The target is a putative SnoaL-like aldol condensation-catalyzing enzyme from bacteria.

Target sequence: MKRGLSVAALAACALALVSARAPETLTTRNRAVVTDFARLFYTERKVRAAFERYVAADYIQHNPGILDGREAAIAMLEPKFSAPGASFDVKRILVDGDMAMIHLRGRPSPDNPGGAVADIYRLKDGRIVEHWDVLQPIQTQTVNPHPYF

Starting binder sequence: MDAKEILEKYPGEEKLVSYMRGLSERDFLIFASRVLDIKDDLDAKKTLLRYAGENVKDPRIRNAAFYIGSGSAIYAENEEVRKVLEEVMRKQ

Folding the sequences together gives this model.
């Protein structure tokens, strides 16, 4: 009968579904970290706040123009992010285990089309410990009608 | 002190070079990244790139300054900065 089965069986199925849900995975934990980091860093452009909260002091940098270490990165990035009209528009976030990629449009000013950026991060213990990036300048005349994002 | 304030305090090639010579090469690169992000100040950018090519001894710091400069030339669409960058890179 639906009444007897629905209450006890649905509760048992709900508990089984809850029990079948593994403990929070590394991917799930790191997605939460990266999502909040992206809000602070790209959307709100609060470089120091984002880095102090989510980036390891001795993080490893692979961009050839950025020094290793959290404090050097803050010093180099803060003026770029504080520029009037600068924007960093996050399009998608991918996370798999200890690796994350944030795909975004970075514009140094409103009159510059900017670049398509893939920021790639390695996480350890809820903090960014390593960074790579790939940048592509955005062209305004292209052979197909599709946006870069 | 931000980069624009420094450029105002040390105007012209001689004073700017003197300022940069007082920096560690690590601090030079931080300063370079800030100056090369400024929309204007064309003469300062050219002085900085020439200084990097002629005076920075660590090739990693020198090449990083050139890398940052190449991005500035593209986004700023400035032929004079691009020409200086080509000159300093050719001399390496």
């Amino acid at each position: 009968m639906k009444r007897g089965l629905s209450v006890a069986a649905l509760a048992a199925c709900a508990l089984a579904l809850v029990s079948a849900r593994a403990p929070e995975t590394l991917t799930t934990r790191n997605r939460a970290v990266v999502t909040d980091f992206a809000r602070l860093f790209y959307t709100e452009r609060k470089v120091r706040a984002a880095f102090e909260r989510y980036v390891a002091a001795d993080y490893i940098q692979h961009n050839p123009g950025i020094l290793d270490g959290r404090e050097a990165a803050i010093a180099m990035l803060e003026p770029k992010f504080s520029a009037p009209g600068a924007s960093f528009d996050v399009k998608r976030i991918l996370v798999d285990g200890d690796m994350a990629m944030i795909h975004l449009r970075g514009r140094p000013s409103p009159d510059n089309p900017g670049g398509a950026v893939a920021d790639i991060y390695r996480l350890k213990d809820g903090r960014i410990v390593e960074h790579w990036d790939v940048l592509q300048p955005i062209q305004t005349q292209t052979v197909n009608p599709h946006p870069y994002f | 002190m931000d980069a624009k304030e420094i450029l105002e305090k040390y105007p012209g090639e001689e004073k700017l070079v003197s300022y940069m010579r007082g920096l560690s090469e690590r601090d030079f690169l931080i300063f370079a990244s800030r100056v090369l992000d400024i929309k204007d100040d064309l003469d300062a950018k050219k002085t900085l790139l020439r200084y990097a090519g002629e005076n920075v001894k660590d090739p990693r710091i020198r090449n990083a300054a050139f890398y940052i400069g190449s991005g500035s030339a593209i986004y700023a669409e400035n032929e004079e900065v691009r020409k200086v960058l080509e000159e300093v890179m050719r001399k390496q």

Every structure and every effect on binding here is a computational prediction, not a measurement.

Let's talk about the first trial, which puts Arg26Thr, Ser33Pro, Asp37Asn and Tyr75His into the binder. It badly hurts predicted binding, leaving no reliable pose. In the parent, Arg26 rests on target Leu67, Ser33 grazes target Met76, Asp37 forms a salt bridge with target Lys80, and Tyr75 lies against target Gly114. Proline inside a helix and a lost charge pair are both plausible problems, but the mutations can't be judged separately.

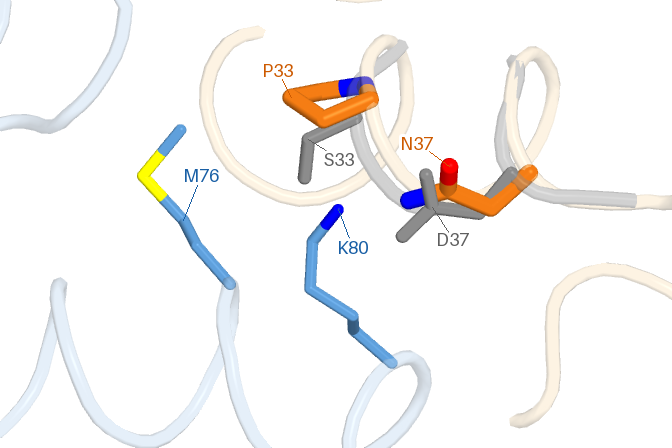
Asp37Asn and Ser33Pro overlaid on the parent's pose near Met76 and Lys80, with old side chains gray, new ones orange and target residues blue. Dashes in these pictures mark polar contacts in a single prediction; the description keeps to bonds found in a majority of the models.

Summary for Tyr75Asn: a large predicted setback. Without the ring that lies on target Gly114, the binder has no dependable placement. Glycine leaves its backbone exposed for a flat ring to cover, and small, polar asparagine is probably a poor substitute.

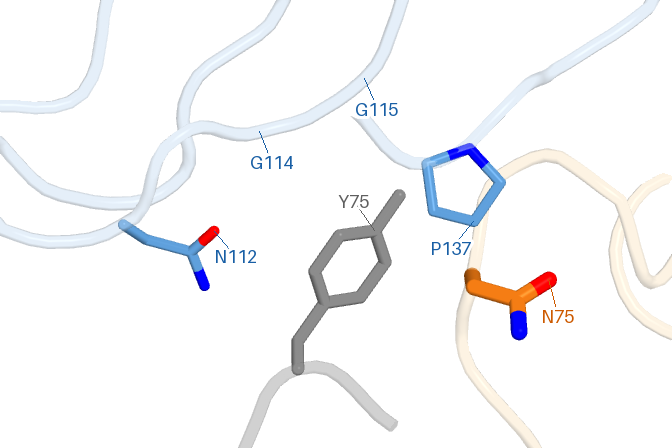
Tyr75Asn overlaid on the parent's pose, with target Asn112, Gly114, Gly115 and Pro137.

Predicted affinity class for Ala76Asn: improved. Alanine makes no consistent contact, while asparagine just reaches target Asn112. An amide suits that polar loop residue, though so light a touch hardly explains the gain. This variant becomes the parent.

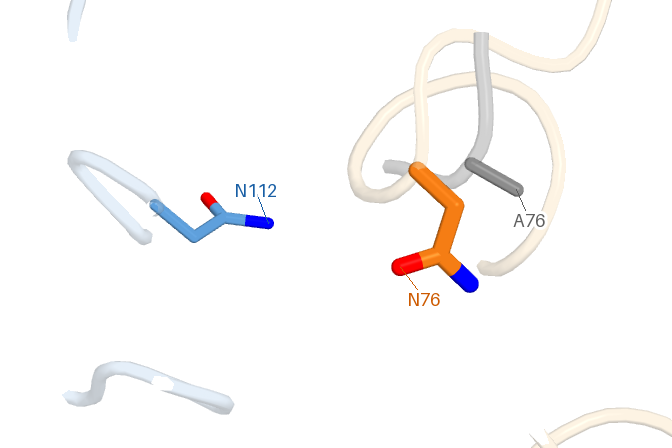
Ala76Asn beside target Asn112.

What happens to predicted binding with Lys15Glu is that it stays about the same. Neither side chain, on the binder's second helix, makes lasting contact with the target, which is probably why reversing the charge matters so little. The parent keeps Lys15.

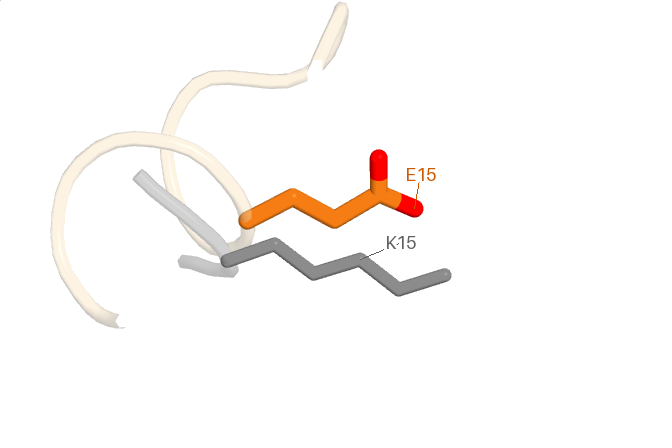
Lys15Glu, with no target residue close enough to draw.

With Arg26Lys, Asp37Ser, Ile61Glu and Tyr67Trp in place, predicted binding falls sharply. Lys26 still lies on target Leu67, but Glu61 loses isoleucine's faint touch there. Position 37 moves from target Lys80 to Pro79, and the ring at 67 shifts from target Pro64 and Gly65 to Asn63 and Pro64.

Elsewhere, binder Leu29 lets go of target Met76, while Ser33 gains a hydrogen bond to that residue's backbone and Tyr75 meets target Pro108. The new contacts apparently don't make up for the old ones, and none of the mutations is kept.

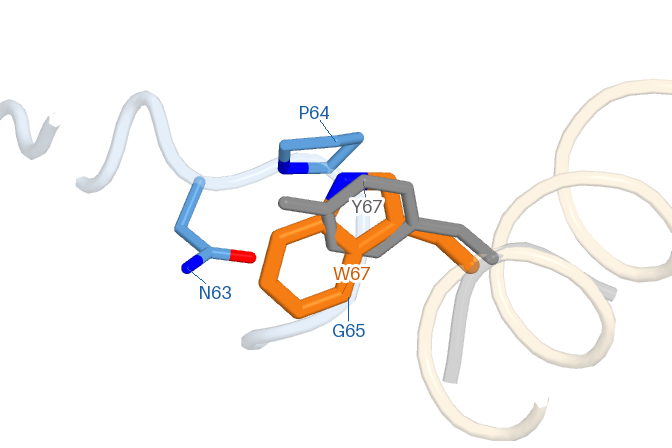
Tyr67Trp with target Asn63, Pro64 and Gly65.

Against the target, the Arg34Met variant is predicted to perform far worse than the parent. Arginine, on the binder's third helix, packs against target Pro79 and donates a hydrogen bond to the backbone of target Ala75. Methionine reaches Pro79 and Lys80, but its side chain can't make that bond.

Binder Ile30 also loses target Leu67, Tyr67 loses target Gly65, and Tyr75 loses a backbone hydrogen bond with target Asn112. Such scattered losses suggest that the arginine helps seat the whole binder.

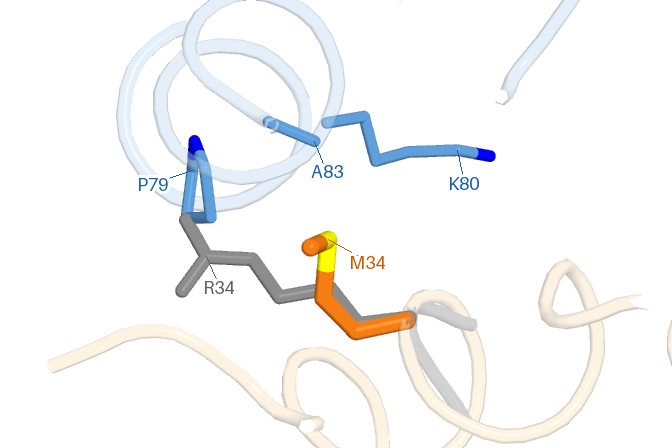
Arg34Met near target Pro79, Lys80 and Ala83, with the parent overlaid on the new pose.

Let's talk about Arg26Glu, Ala64Ser, Tyr67Met and Ile74Ser. Together they severely hurt predicted binding, and no credible pose emerges. In the parent, Arg26 covers target Leu67, Ala64 brushes target Pro64 and Gly65, Tyr67 packs over that same pair, and Ile74 sits on target Pro137. Removing so much nonpolar packing at once may be the trouble, though no single mutation can be blamed.

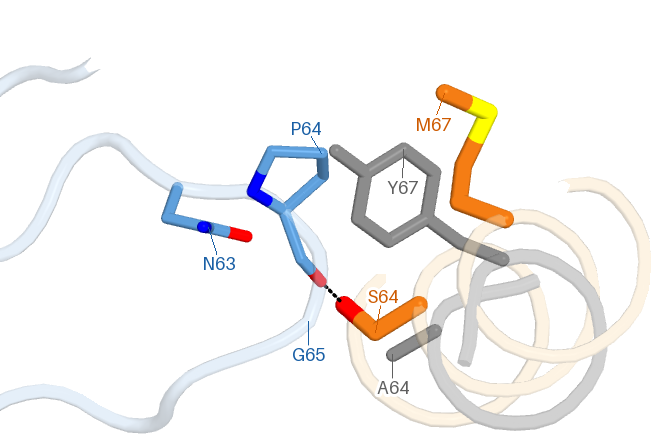
Tyr67Met and Ala64Ser with target Asn63, Pro64 and Gly65.

Summary for Ile61Phe: a major setback in the prediction. Isoleucine only skims target Leu67, and phenylalanine packs against it properly, but binder Arg26 loses its own contact with that leucine. The bigger ring seems to compete for a surface that is already covered.

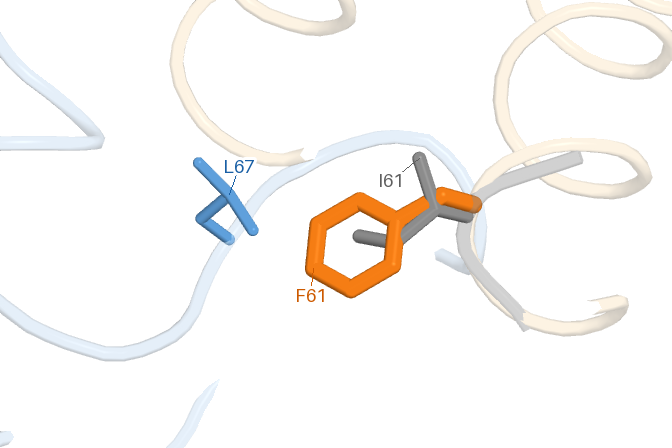
Ile61Phe next to target Leu67.

Predicted affinity class for Asp37Asn, Ala64Ser, Tyr67His and Tyr75Asn together: heavily compromised. The complex has no trustworthy pose. These mutations alter the side chains facing target Lys80, Pro64 and Gly65, and remove the tyrosine ring from target Gly114 and Pro137. Tyr75Asn alone is very damaging in the starting design, so it may be enough to explain this result.

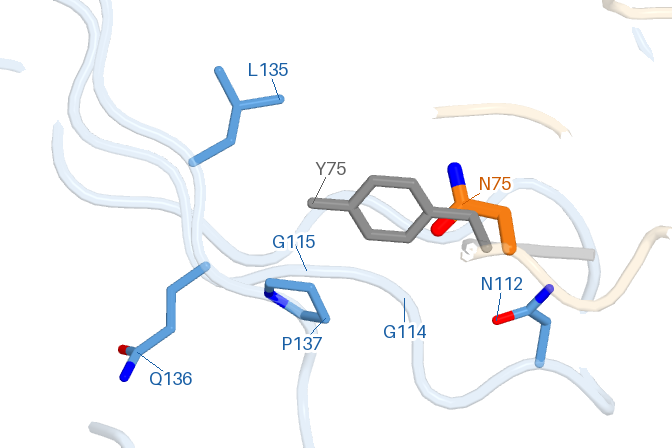
Tyr75Asn overlaid on the parent's pose, with target Asn112, Gly114, Gly115, Leu135, Gln136 and Pro137.

What happens to predicted binding with Tyr67Trp alone is that it goes down. Tyrosine covers target Pro64 and Gly65, whereas tryptophan holds only Pro64. The bulkier ring probably fits this loop less well. The drop is smaller than with the earlier combination containing it, suggesting that the other mutations there add to the damage.

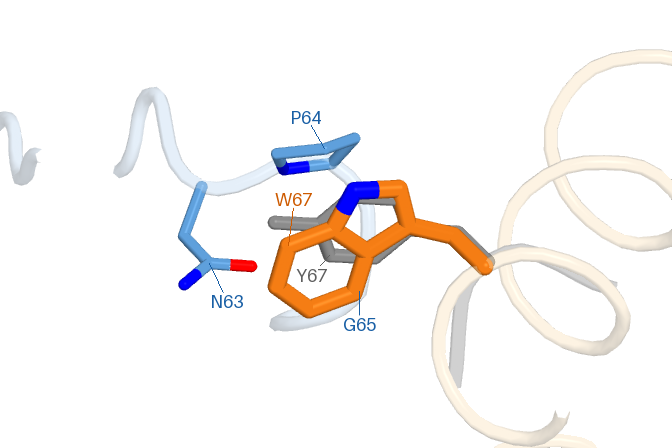
Tyr67Trp beside target Asn63, Pro64 and Gly65.

With Leu29Phe in place, predicted binding falls steeply, and the binder finds no convincing pose. The parent's leucine nestles against target Leu67 and Met76. Phenylalanine is also hydrophobic, so the likely problem is shape, with a rigid ring crowding a spot that suits a branched chain.

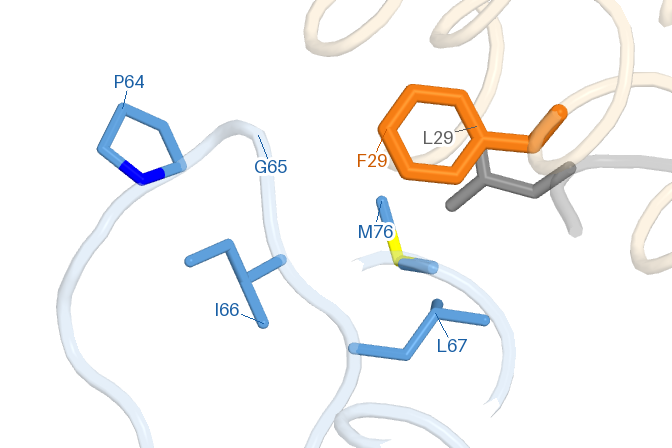
Leu29Phe with target Pro64, Gly65, Ile66, Leu67 and Met76.

Against the target, the variant with Lys4Asp, Ser33Phe, Gly71Trp and Tyr75Phe is predicted to perform better than the parent. Where Ser33 meets only target Met76, phenylalanine also reaches Ile66, Leu77 and Lys80. Gly71 has no stable contact, but tryptophan covers target Leu135 and Pro137. Phe75 stays on target Gly114 and Pro137 and adds Gly115 and Leu135. Position 4 is uninvolved before and after.

The hydrogen bond to target Asn112 now comes from binder Asn76 instead of position 75. Meanwhile, Arg34 loses its bond to target Ala75, and Tyr67 slips off target Gly65. Burying more hydrophobic surface plausibly outweighs those losses, although the credit belongs to the set. All four mutations go into the new parent.

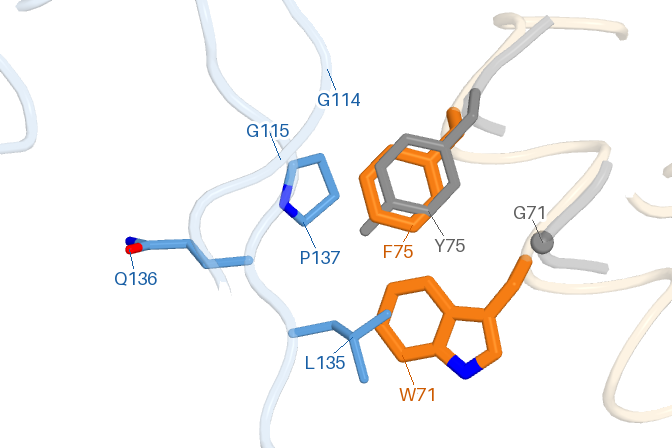
Tyr75Phe and Gly71Trp with target Gly114, Gly115, Leu135, Gln136 and Pro137.

Let's talk about Pro59Glu. It leaves predicted binding essentially unchanged. Neither residue, early in the binder's fifth helix, engages the target, so the added charge presumably faces solvent. The parent keeps Pro59.

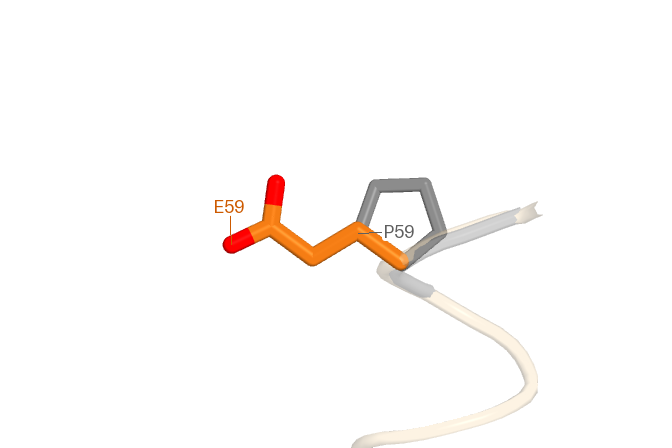
Pro59Glu, with no target residue near enough to show.

Summary for Ile74Ala: a predicted setback. Isoleucine packs against target Pro137, which alanine's methyl group scarcely reaches. Covering the proline's nonpolar ring seems to take a longer side chain, even with binder Trp71 and Phe75 close by. Ile74 stays.

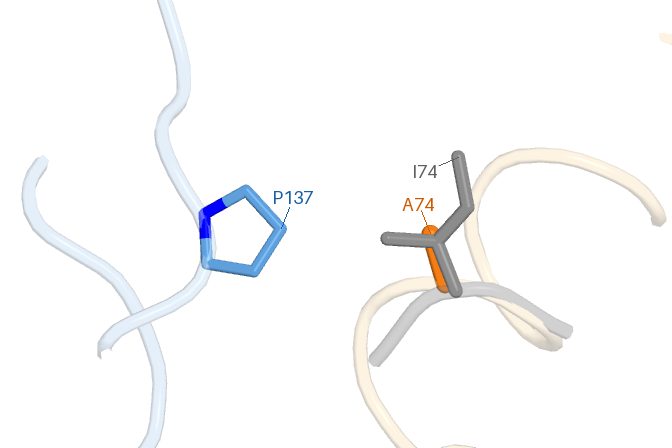
Ile74Ala beside target Pro137.

Predicted affinity class for Leu29Asp, Phe33Leu, Arg34Phe and Tyr67Trp together: severely compromised, with no reliable pose. Asp29 puts a charge where leucine meets target Leu67 and Met76. Leu33 shrinks the side chain spanning target Ile66, Met76, Leu77 and Lys80, Phe34 replaces the arginine on target Pro79, and Trp67 replaces the tyrosine on target Pro64. Burying aspartate looks especially costly, but this trial doesn't isolate it.

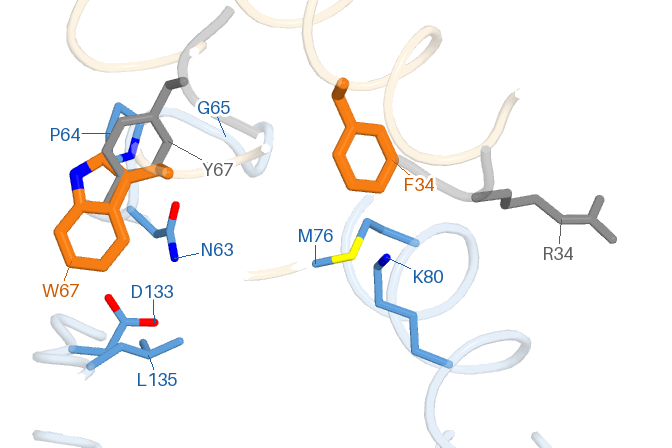
Tyr67Trp and Arg34Phe with target residues including Pro64, Gly65, Met76 and Lys80.

The best design overall carries Lys4Asp, Ser33Phe, Gly71Trp, Tyr75Phe and Ala76Asn. It has a confidently modelled interface and is predicted to bind far better than the starting design.

Final binder sequence: MDADEILEKYPGEEKLVSYMRGLSERDFLIFAFRVLDIKDDLDAKKTLLRYAGENVKDPRIRNAAFYIGSWSAIFNENEEVRKVLEEVMRKQ

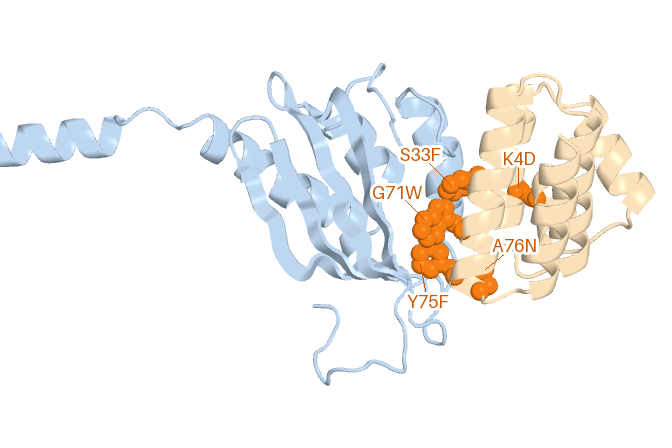
The final complex, with the target pale blue, the binder pale orange and side chains that differ from the start as orange spheres.

The predictions favor hydrophobic side chains, closely matched in size, on two binder helices. On the third helix, that means Leu29 and Ile30 against target Leu67 and Met76, with Phe33 extending to target Ile66, Leu77 and Lys80. Around them, Arg26 lies on target Leu67, Arg34 and Ile38 meet target Pro79, and Asp37 pairs with target Lys80.

On the fifth helix, they favor Tyr67 and Ile68 over target Pro64 and Gly65, and Trp71, Ile74 and Phe75 around target Pro137, with the rings also covering target Leu135. Position 75 appears to need a tyrosine or phenylalanine ring over target Gly114, and Asn76 supplies a polar partner for target Asn112. Support for Phe33, Trp71 and Phe75 comes only from their combination.

The predictions argue against extra bulk at binder positions 29, 61 and 67, a small side chain at 74 or 75, and methionine in place of Arg34. Away from the interface, positions 15 and 59 accept glutamate with little predicted effect.